A nanobody against an HTH CENPB-type domain, one mutation at a time

The target is an HTH CENPB-type domain-containing protein from the parasitic worm Haemonchus placei, and the binder is a nanobody of 120 residues.

Target sequence: MRVLNFKRLSALLREKVMEATEQGLTLSYAIVRHMAVRLNREHRLNEDFRASKSWIAKFVLECGGD
Starting nanobody: QVQLVESGGGLVQAGGSLRLSCAASGSITRFYSIGWYRQAPGKQREVVATSFNDGRIKYADSVKGRFTISRDNDKNTVDLQMNNLKPEDTADYYCRALELLPGKGFKIYWGQGTQVTVSS

In silico complex, binder last:
């Protein structure tokens, strides 16, 4: 069974979200999705990453400590 | 915009206690969650304790039984009581909140942090 590891992607995305929130911006889920897709492609991290709405929602809740 | 301000950090000997306070400039009942993160030198930030708007509380395993988070919706504060402190608890401690804005997105709020140093 292959297990996809998104730890590196999540770390990079968290850094970008931190930068954006320091500017006081409200972030849309669509913007976070675009950031995730771009970071994944630029760093050649995960071949099967689909940036699902559920993945993005989970990421946002994890940013809030859930 | 709501601002978060931490206080209560300082130097304490191992085995001692500190109480951190996070004061919000507005209502904290709007947050999905509000809680405490910490970052030790050279390490990644980690969640310490989180208070959720549905009443759930979560702790990192390393602090369970020693740390207690509490919220006061009337004073708009979230406190962290830290007991039996260990040198490994040395870090910058940050208050952080997540606000979900249905139909618009979300916001993350950070305080500037308060330093805790635990000497052996």
């Amino acid at each position: 069974m292959r297990v996809l590891n998104f730890k590196r992607l999540s770390a990079l995305l968290r850094e970008k979200v931190m930068e954006a929130t320091e500017q006081g911006l409200t972030l849309s889920y669509a913007i976070v999705r675009h950031m995730a897709v771009r970071l994944n492609r630029e760093h050649r991290l995960n071949e099967d990453f689909r940036a699902s709405k559920s993945w993005i929602a989970k990421f946002v809740l994890e940013c809030g400590g859930d | 915009q709501v601002q978060l301000v931490e206080s209560g950090g300082g130097l304490v000997q191992a085995g001692g206690s500190l109480r951190l306070s996070c004061a919000a400039s507005g209502s904290i009942t709007r947050f999905y969650s509000i809680g405490w993160y910490r970052q030790a030198p050279g390490k990644q930030r980690e969640v310490v304790a989180t208070s959720f708007n549905d009443g759930r509380i979560k702790y990192a395993d390393s602090v369970k039984g020693r740390f207690t988070i509490s919220r006061d919706n009337d004073k708009n504060t979230v406190d962290l009581q830290m007991n039996n402190l260990k040198p490994e608890d040395t870090a910058d401690y940050y208050c952080r909140a997540l606000e979900l804005l249905p139909g618009k997105g979300f916001k993350i709020y950070w305080g500037q942090g308060t330093q805790v140093t635990v000497s052996s």

Residues are numbered sequentially along each chain, so the nanobody numbers follow no antibody scheme. The structures and the changes in binding all come from a structure prediction model's view of the interface, and nothing here was measured in the lab.

The nanobody sits on a mostly helical site. One part is the end of a target helix, V60 to G64, running into a loop with G65 and the acidic D66. Another is the helix face around V17, M18, T21 and E22. Between them in sequence lies a loop, T26 to S28, followed by the helix residues Y29 and V32. In the starting model, CDR3 supplied most of the nonpolar contact: F106 was buried among V17, L27, Y29, V32 and V60, while L98 and L100 covered the V60–G64 helix. Y32 in CDR1 and F52, R56 and K58 in CDR2 gathered around D66.

The first mutant carried L98→I in CDR3, and it was a poorer predicted binder. L98 had touched target residues V60, L61 and G64; I98 kept V60 and G64 but lost L61, and the binder's K58 lost its salt bridge with D66. Isoleucine is as greasy as leucine but branches closer to the backbone, so shape rather than polarity may explain the drop. The starting design remained the current lead.

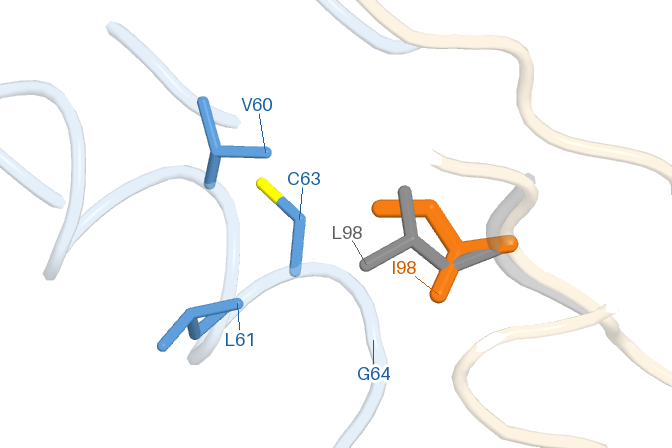
L98→I in close-up, with the old side chain in gray, the new one in orange and target residues V60, L61, C63 and G64 in blue. The close-ups each come from a single predicted structure, whose polar contacts are dashed; a bond that most other predictions lack is treated as absent in the text.

Next came L98→Y/I108→H, both in CDR3. Predicted affinity decreased sharply. In the lead, L98 covered V60, L61 and G64, and I108 rested on T21. The model found no trustworthy placement for the mutant, so its new contacts can't be read. Both changes add polarity to nonpolar positions, which may have hurt, but the pair can't be separated. The lead was unchanged.

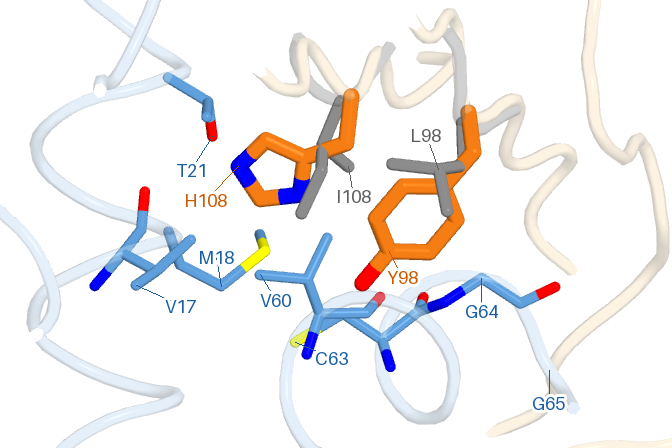
L98→Y/I108→H laid onto the earlier design's pose, near target residues V17, M18, T21, V60, C63, G64 and G65.

L100→M, also in CDR3, was predicted to diminish binding. The longer methionine still touched L61 and even reached V60. Elsewhere, though, L98 let go of L61 and K58 lost its salt bridge with D66. A local gain seems to have been outweighed by losses nearby, and L100 stayed.

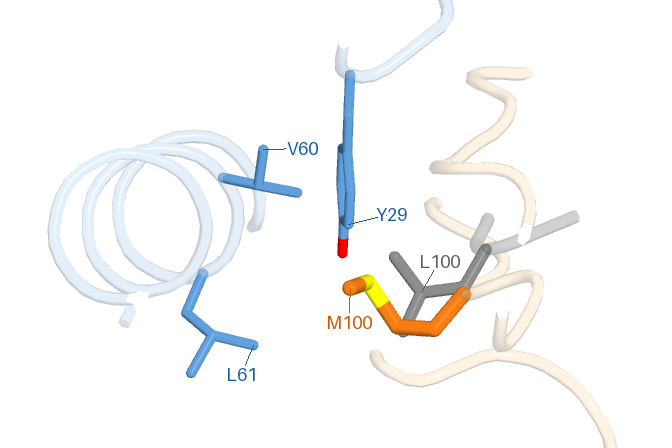
L100→M beside target residues Y29, V60 and L61.

The mutant S33→W/F106→H changed CDR1 and CDR3 together, and was a much poorer predicted binder. S33 had made a side-chain hydrogen bond to the backbone of G64, and F106 had filled the pocket of V17, L27, Y29, V32 and V60 while pairing backbone to backbone with L27. No reliable pose emerged for the mutant. Histidine is smaller and more polar than phenylalanine, a likely handicap in that pocket, though the bulky W33 may have contributed. Neither mutation was kept.

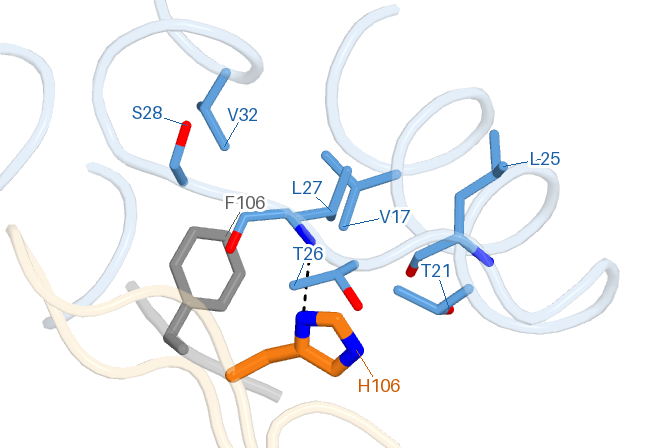
F106→H near target residues V17, T21, L25, T26, L27, S28 and V32.

Y32→N/L98→I paired a CDR1 change with the isoleucine seen earlier. Predicted affinity again fell by a wide margin, further than with L98→I alone. Y32 had touched L61 and D66 and hydrogen-bonded to D66. Asparagine is much smaller and has no ring, so it probably couldn't replace that contact, but the model gave no dependable pose to confirm it. The lead stood.

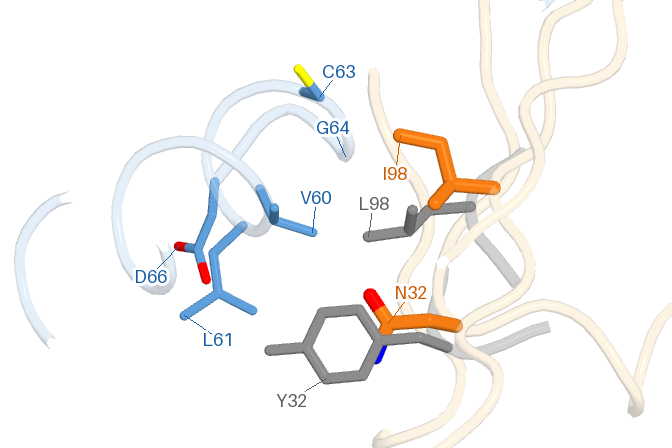
Y32→N/L98→I around target residues V60, L61, C63, G64 and D66.

With S33→V/R96→N, in CDR1 and CDR3, the result was a poorer predicted binder. V33 touched G64 but could not make serine's side-chain hydrogen bond to that residue's backbone. R96 had hydrogen-bonded to the backbone of C63, whereas N96 only grazed C63 and G64. F52 also lost G65. Lost polar contacts are a plausible cause, with no way to divide the blame. Both original residues stayed.

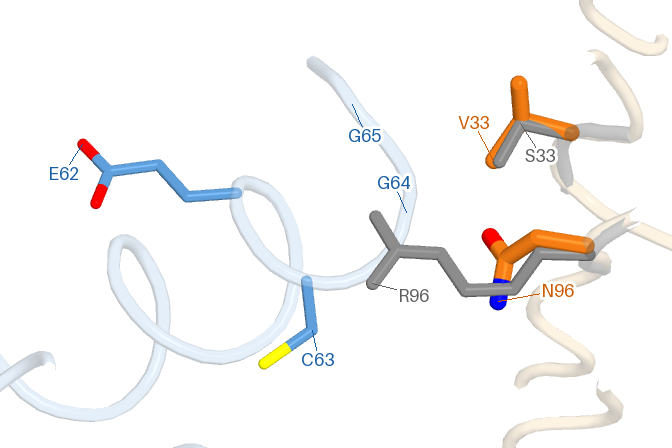
S33→V/R96→N near target residues E62, C63, G64 and G65.

Y32→M tested the CDR1 tyrosine alone, and it was predicted to diminish binding severely. Methionine is nonpolar and can't offer D66 the hydrogen bond that tyrosine made, which may be part of the reason. The model had no confidence in any arrangement of this mutant, so the actual contacts remain unknown. Y32 was retained.

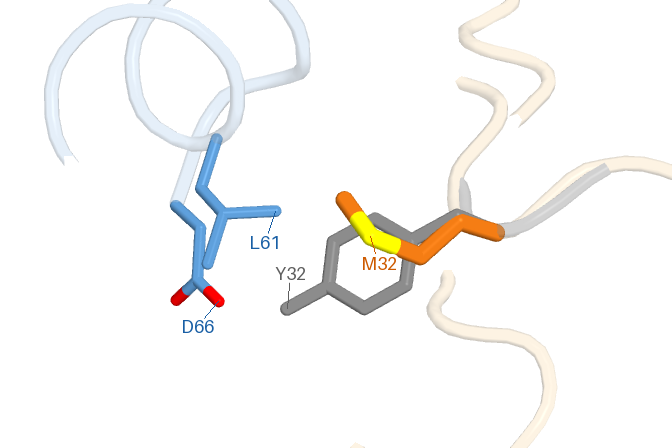
Y32→M laid onto the earlier design's pose, beside target residues L61 and D66.

F52→Y/L98→F, in CDR2 and CDR3, decreased predicted affinity. Y52 gained a side-chain hydrogen bond to the backbone of G65 but lost contact with D66. F98 held V60 and G64 and added C63, yet missed L61. Y32 picked up G64, while K58 lost its salt bridge with D66. New contacts did not make up for the old ones, perhaps because less of the interface engaged the acidic D66. The lead did not change.

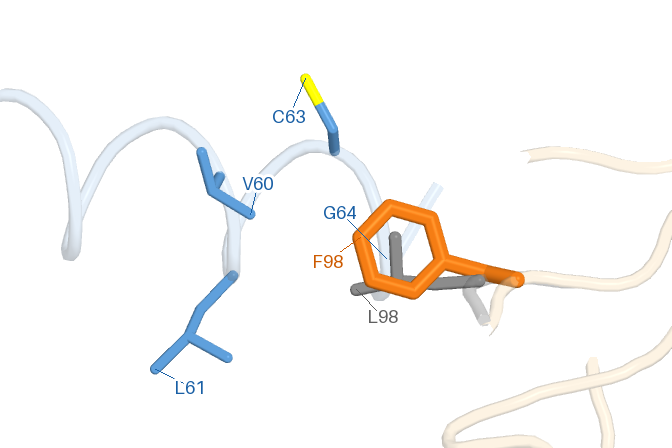
L98→F near target residues V60, L61, C63 and G64.

Y32→F/T50→I, in CDR1 and CDR2, was another poorer predicted binder. Here the whole nanobody settled differently: F32 touched R14, V17, M18 and C63 instead of L61 and D66, and I50, replacing a threonine that only skimmed G64 and G65, lay against T21 and E22. Phenylalanine lacks the hydroxyl that let Y32 hydrogen-bond, which may have loosened the hold on D66. The shift in pose makes finer comparison unsafe, and neither change was carried forward.

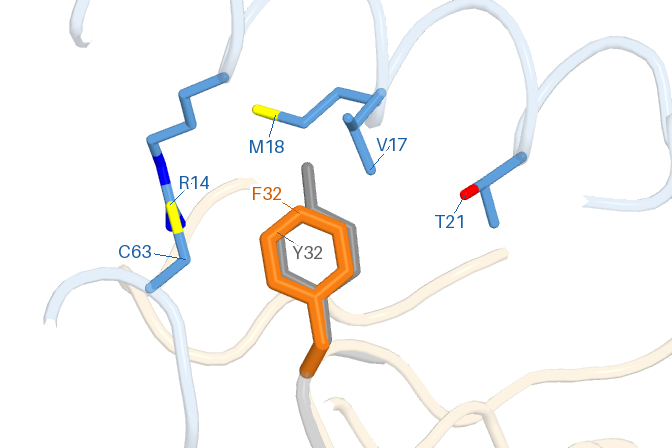
Y32→F, with the old binder laid onto the new pose, near target residues R14, V17, M18, T21 and C63.

F106→L left the CDR3 phenylalanine's pocket with a smaller nonpolar side chain. Predicted affinity dropped steeply, and no confident pose could be assigned. Leucine is greasy too, so nonpolar character alone was apparently not enough; the larger aromatic ring seems to matter against V17, L27, Y29, V32 and V60. F106 remained in place.

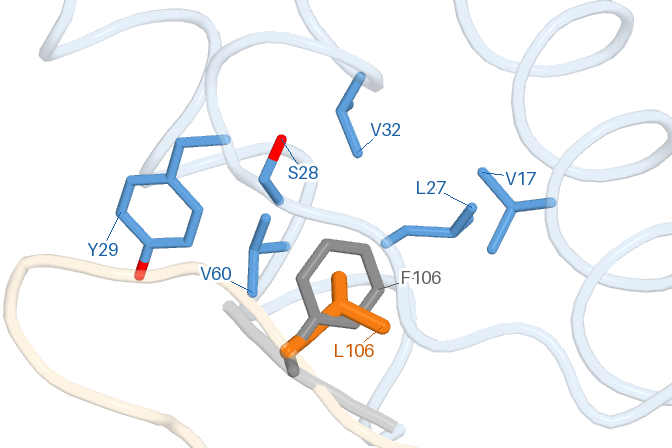
F106→L near target residues V17, L27, S28, Y29, V32 and V60.

K107→R, one position along in CDR3, was a better predicted binder. Lysine had only rested against T26; arginine kept that contact and added a hydrogen bond to T26. The framework residue V47 also came to touch G65. Arginine keeps the positive charge but has more hydrogen-bonding groups, which may explain the gain. This mutant became the current lead, and R107 was carried forward.

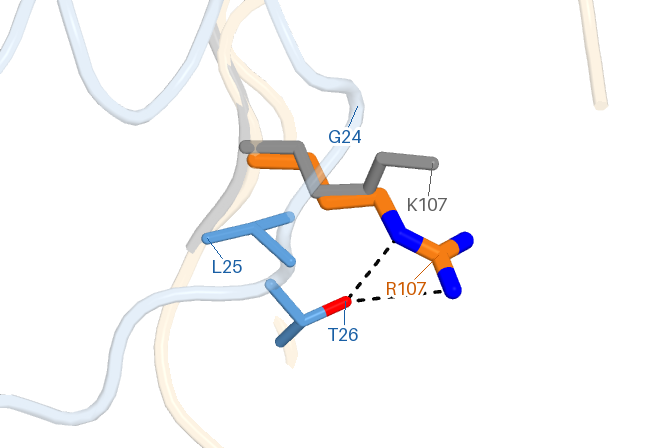
K107→R beside target residues G24, L25 and T26.

K104→Q, in the same loop, left predicted affinity essentially unchanged. Lysine only brushed T26, L27 and S28, and glutamine did the same. With so little contact to begin with, losing the charge seems to have cost nothing. K104 stayed for the moment.

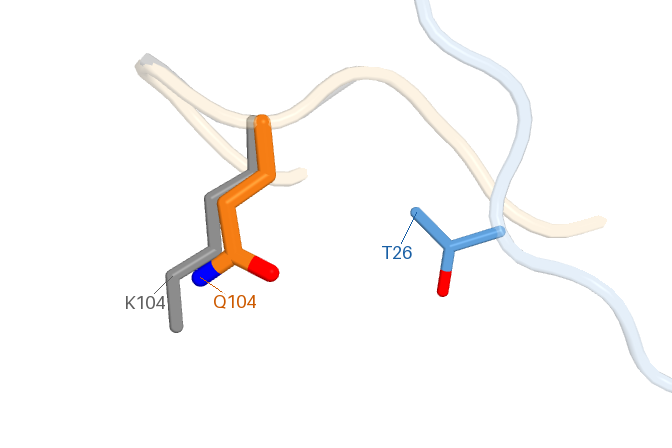
K104→Q beside target residue T26.

Y32→K returned to CDR1, and the mutant was predicted to bind about as well as the lead. K32 still touched L61 but lost D66, and F52 lost G65. In exchange, the framework residue R45 formed a salt bridge with E22. That new charge pairing may have offset the losses. The tyrosine was kept.

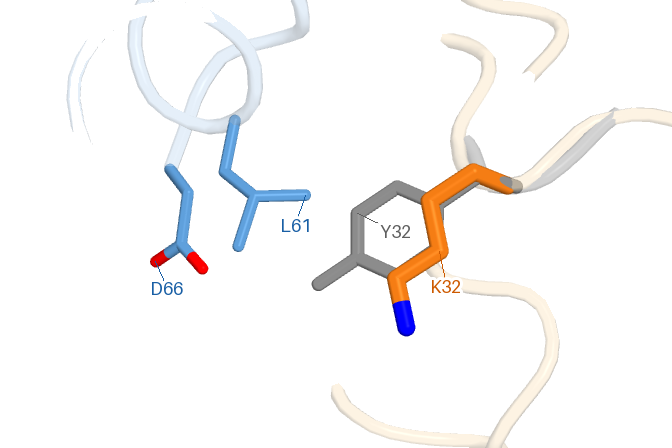
Y32→K beside target residues L61 and D66.

S33→G removed the CDR1 serine's side chain, with no real change in predicted binding. The hydrogen bond to the backbone of G64 went with it, and G33 made no steady contact. That bond, then, seems to contribute little by itself. S33 was retained.

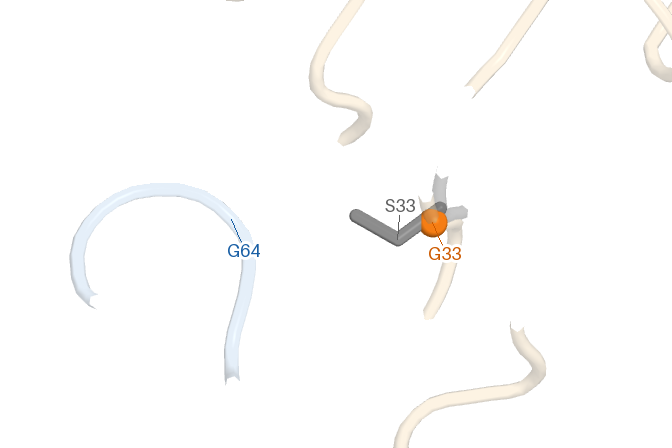
S33→G beside target residue G64.

F106→N put a small polar side chain into the main CDR3 pocket, and the mutant was a far poorer predicted binder. Again the model offered no firm pose. Asparagine has neither the size nor the nonpolar surface of phenylalanine, a poor match for a pocket lined by V17, L27, V32 and V60. The lead still carried F106.

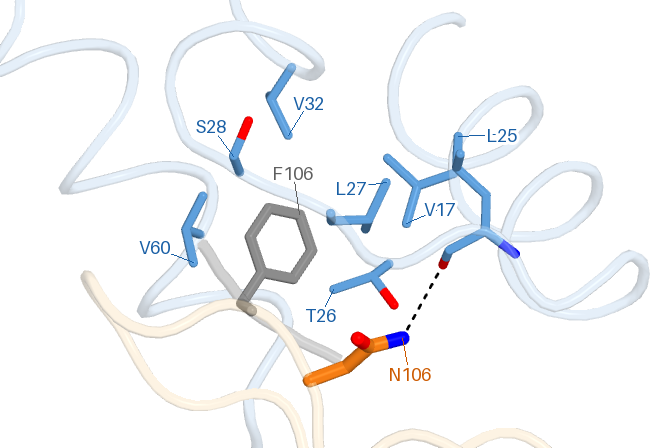
F106→N near target residues V17, L25, T26, L27, S28, V32 and V60.

R96→H/K104→Q, both in CDR3, was predicted to boost binding. In the current lead R96 lay against M18; H96 touched G64 instead. Q104 now contacted Y29 and paired with it backbone to backbone. Around them, Y37 reached M18, W110 reached T21, and R45 formed a salt bridge with E22. Since K104→Q alone had been neutral, the gain likely depends on R96→H, either by itself or in combination. Both mutations joined the lead.

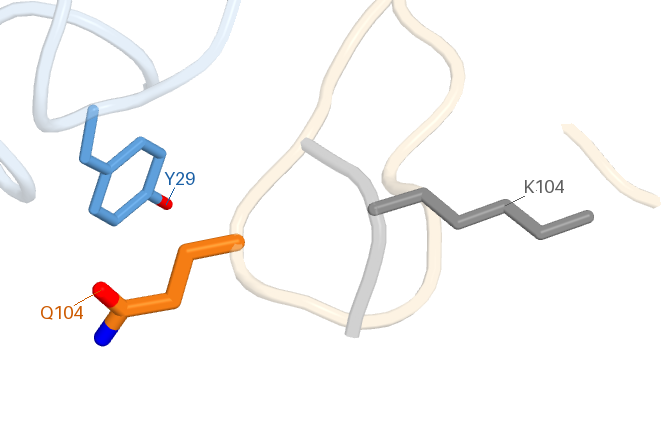
K104→Q beside target residue Y29, with the old binder laid onto the new pose.

G105→Y filled a CDR3 position that had no side chain, and predicted affinity increased. Glycine had barely met L27 and S28, whereas tyrosine lay against T26, L27 and S28. The added side-chain surface over this loop is the likeliest reason. Y105 was carried forward.

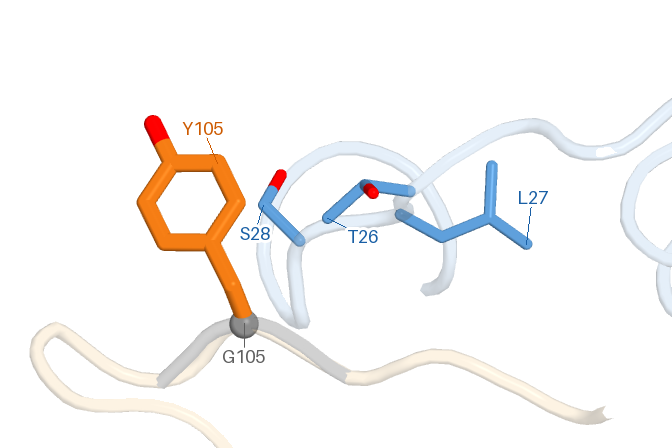
G105→Y near target residues T26, L27 and S28.

Y105→L then swapped that new ring for a smaller nonpolar side chain, and the prediction held level. L105 kept T26 and S28 but lost L27. An aromatic ring therefore doesn't look essential here; a sizeable side chain may be enough. The tyrosine stayed.

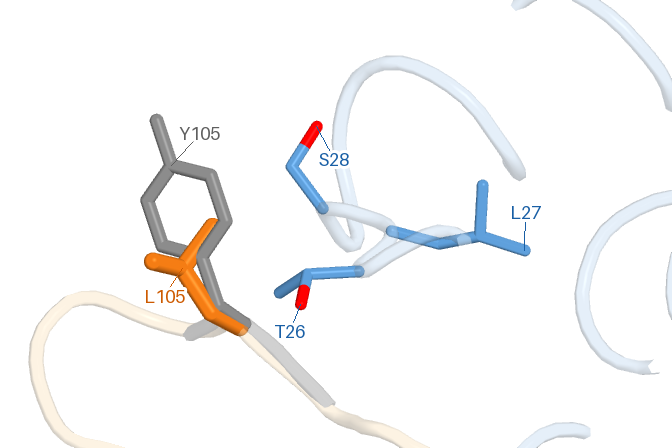
Y105→L near target residues T26, L27 and S28.

L98→F/Y105→M, both in CDR3, was also on a par with the lead. F98 kept V60 and G64 but missed L61, M105 kept T26 and S28, and R45 and V47 lost M18 and G65. The contacts don't explain why these losses cost so little, and either change could be masking the other. The lead was not replaced.

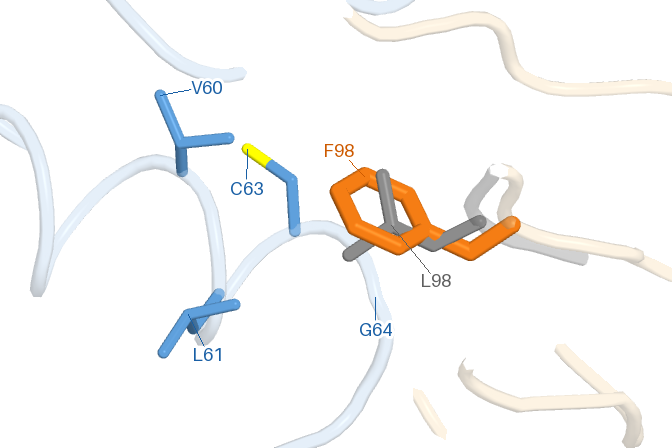
L98→F near target residues V60, L61, C63 and G64.

The best design overall was therefore the starting nanobody with R96→H, K104→Q, G105→Y and K107→R, a far better predicted binder than the start.

Final nanobody: QVQLVESGGGLVQAGGSLRLSCAASGSITRFYSIGWYRQAPGKQREVVATSFNDGRIKYADSVKGRFTISRDNDKNTVDLQMNNLKPEDTADYYCHALELLPGQYFRIYWGQGTQVTVSS

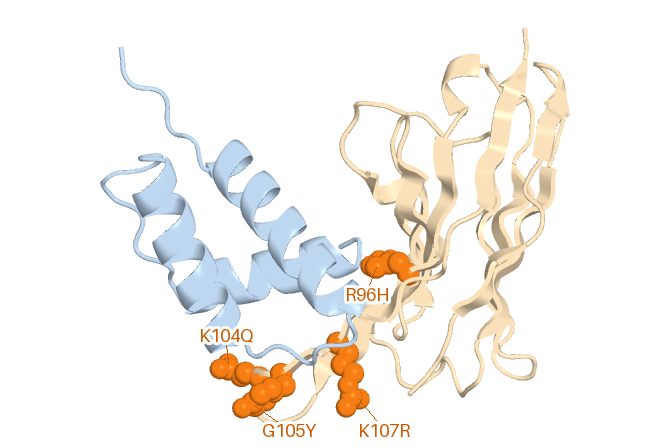
The whole final complex, with the target in pale blue, the nanobody in pale orange and the side chains that differ from the start as orange spheres.

What do the predictions favor against this target? Above all, a large, nonpolar aromatic side chain at F106, buried among V17, L27, Y29, V32 and V60. Leucine and asparagine each failed badly there, and histidine did so alongside another change.

Beside it, the T26–S28 loop rewards side chains that cover it. Arginine at 107 adds a hydrogen bond to T26, and position 105 wants a side chain with some bulk: tyrosine and leucine were predicted to do equally well, and methionine held up in a double mutant.

On the V60–G64 helix, leucines at 98 and 100 are the safer choice. Isoleucine at 98 and methionine at 100 both weakened the prediction, while phenylalanine at 98 gave mixed results, always with a partner mutation. Histidine at 96 looks favorable, though it was tested only together with glutamine at 104.

Near D66, position 32 favors tyrosine, tolerates lysine and suffers badly with methionine. R56 keeps a salt bridge with D66 in the final model, and R45 forms one with E22, so positive charge suits these acidic spots. The serine at 33 appears dispensable, since glycine did as well.

The main things to avoid are shrinking or polarizing F106, and assuming that one new contact makes up for losses elsewhere. All of this remains a set of predictions until someone tests binding in the lab.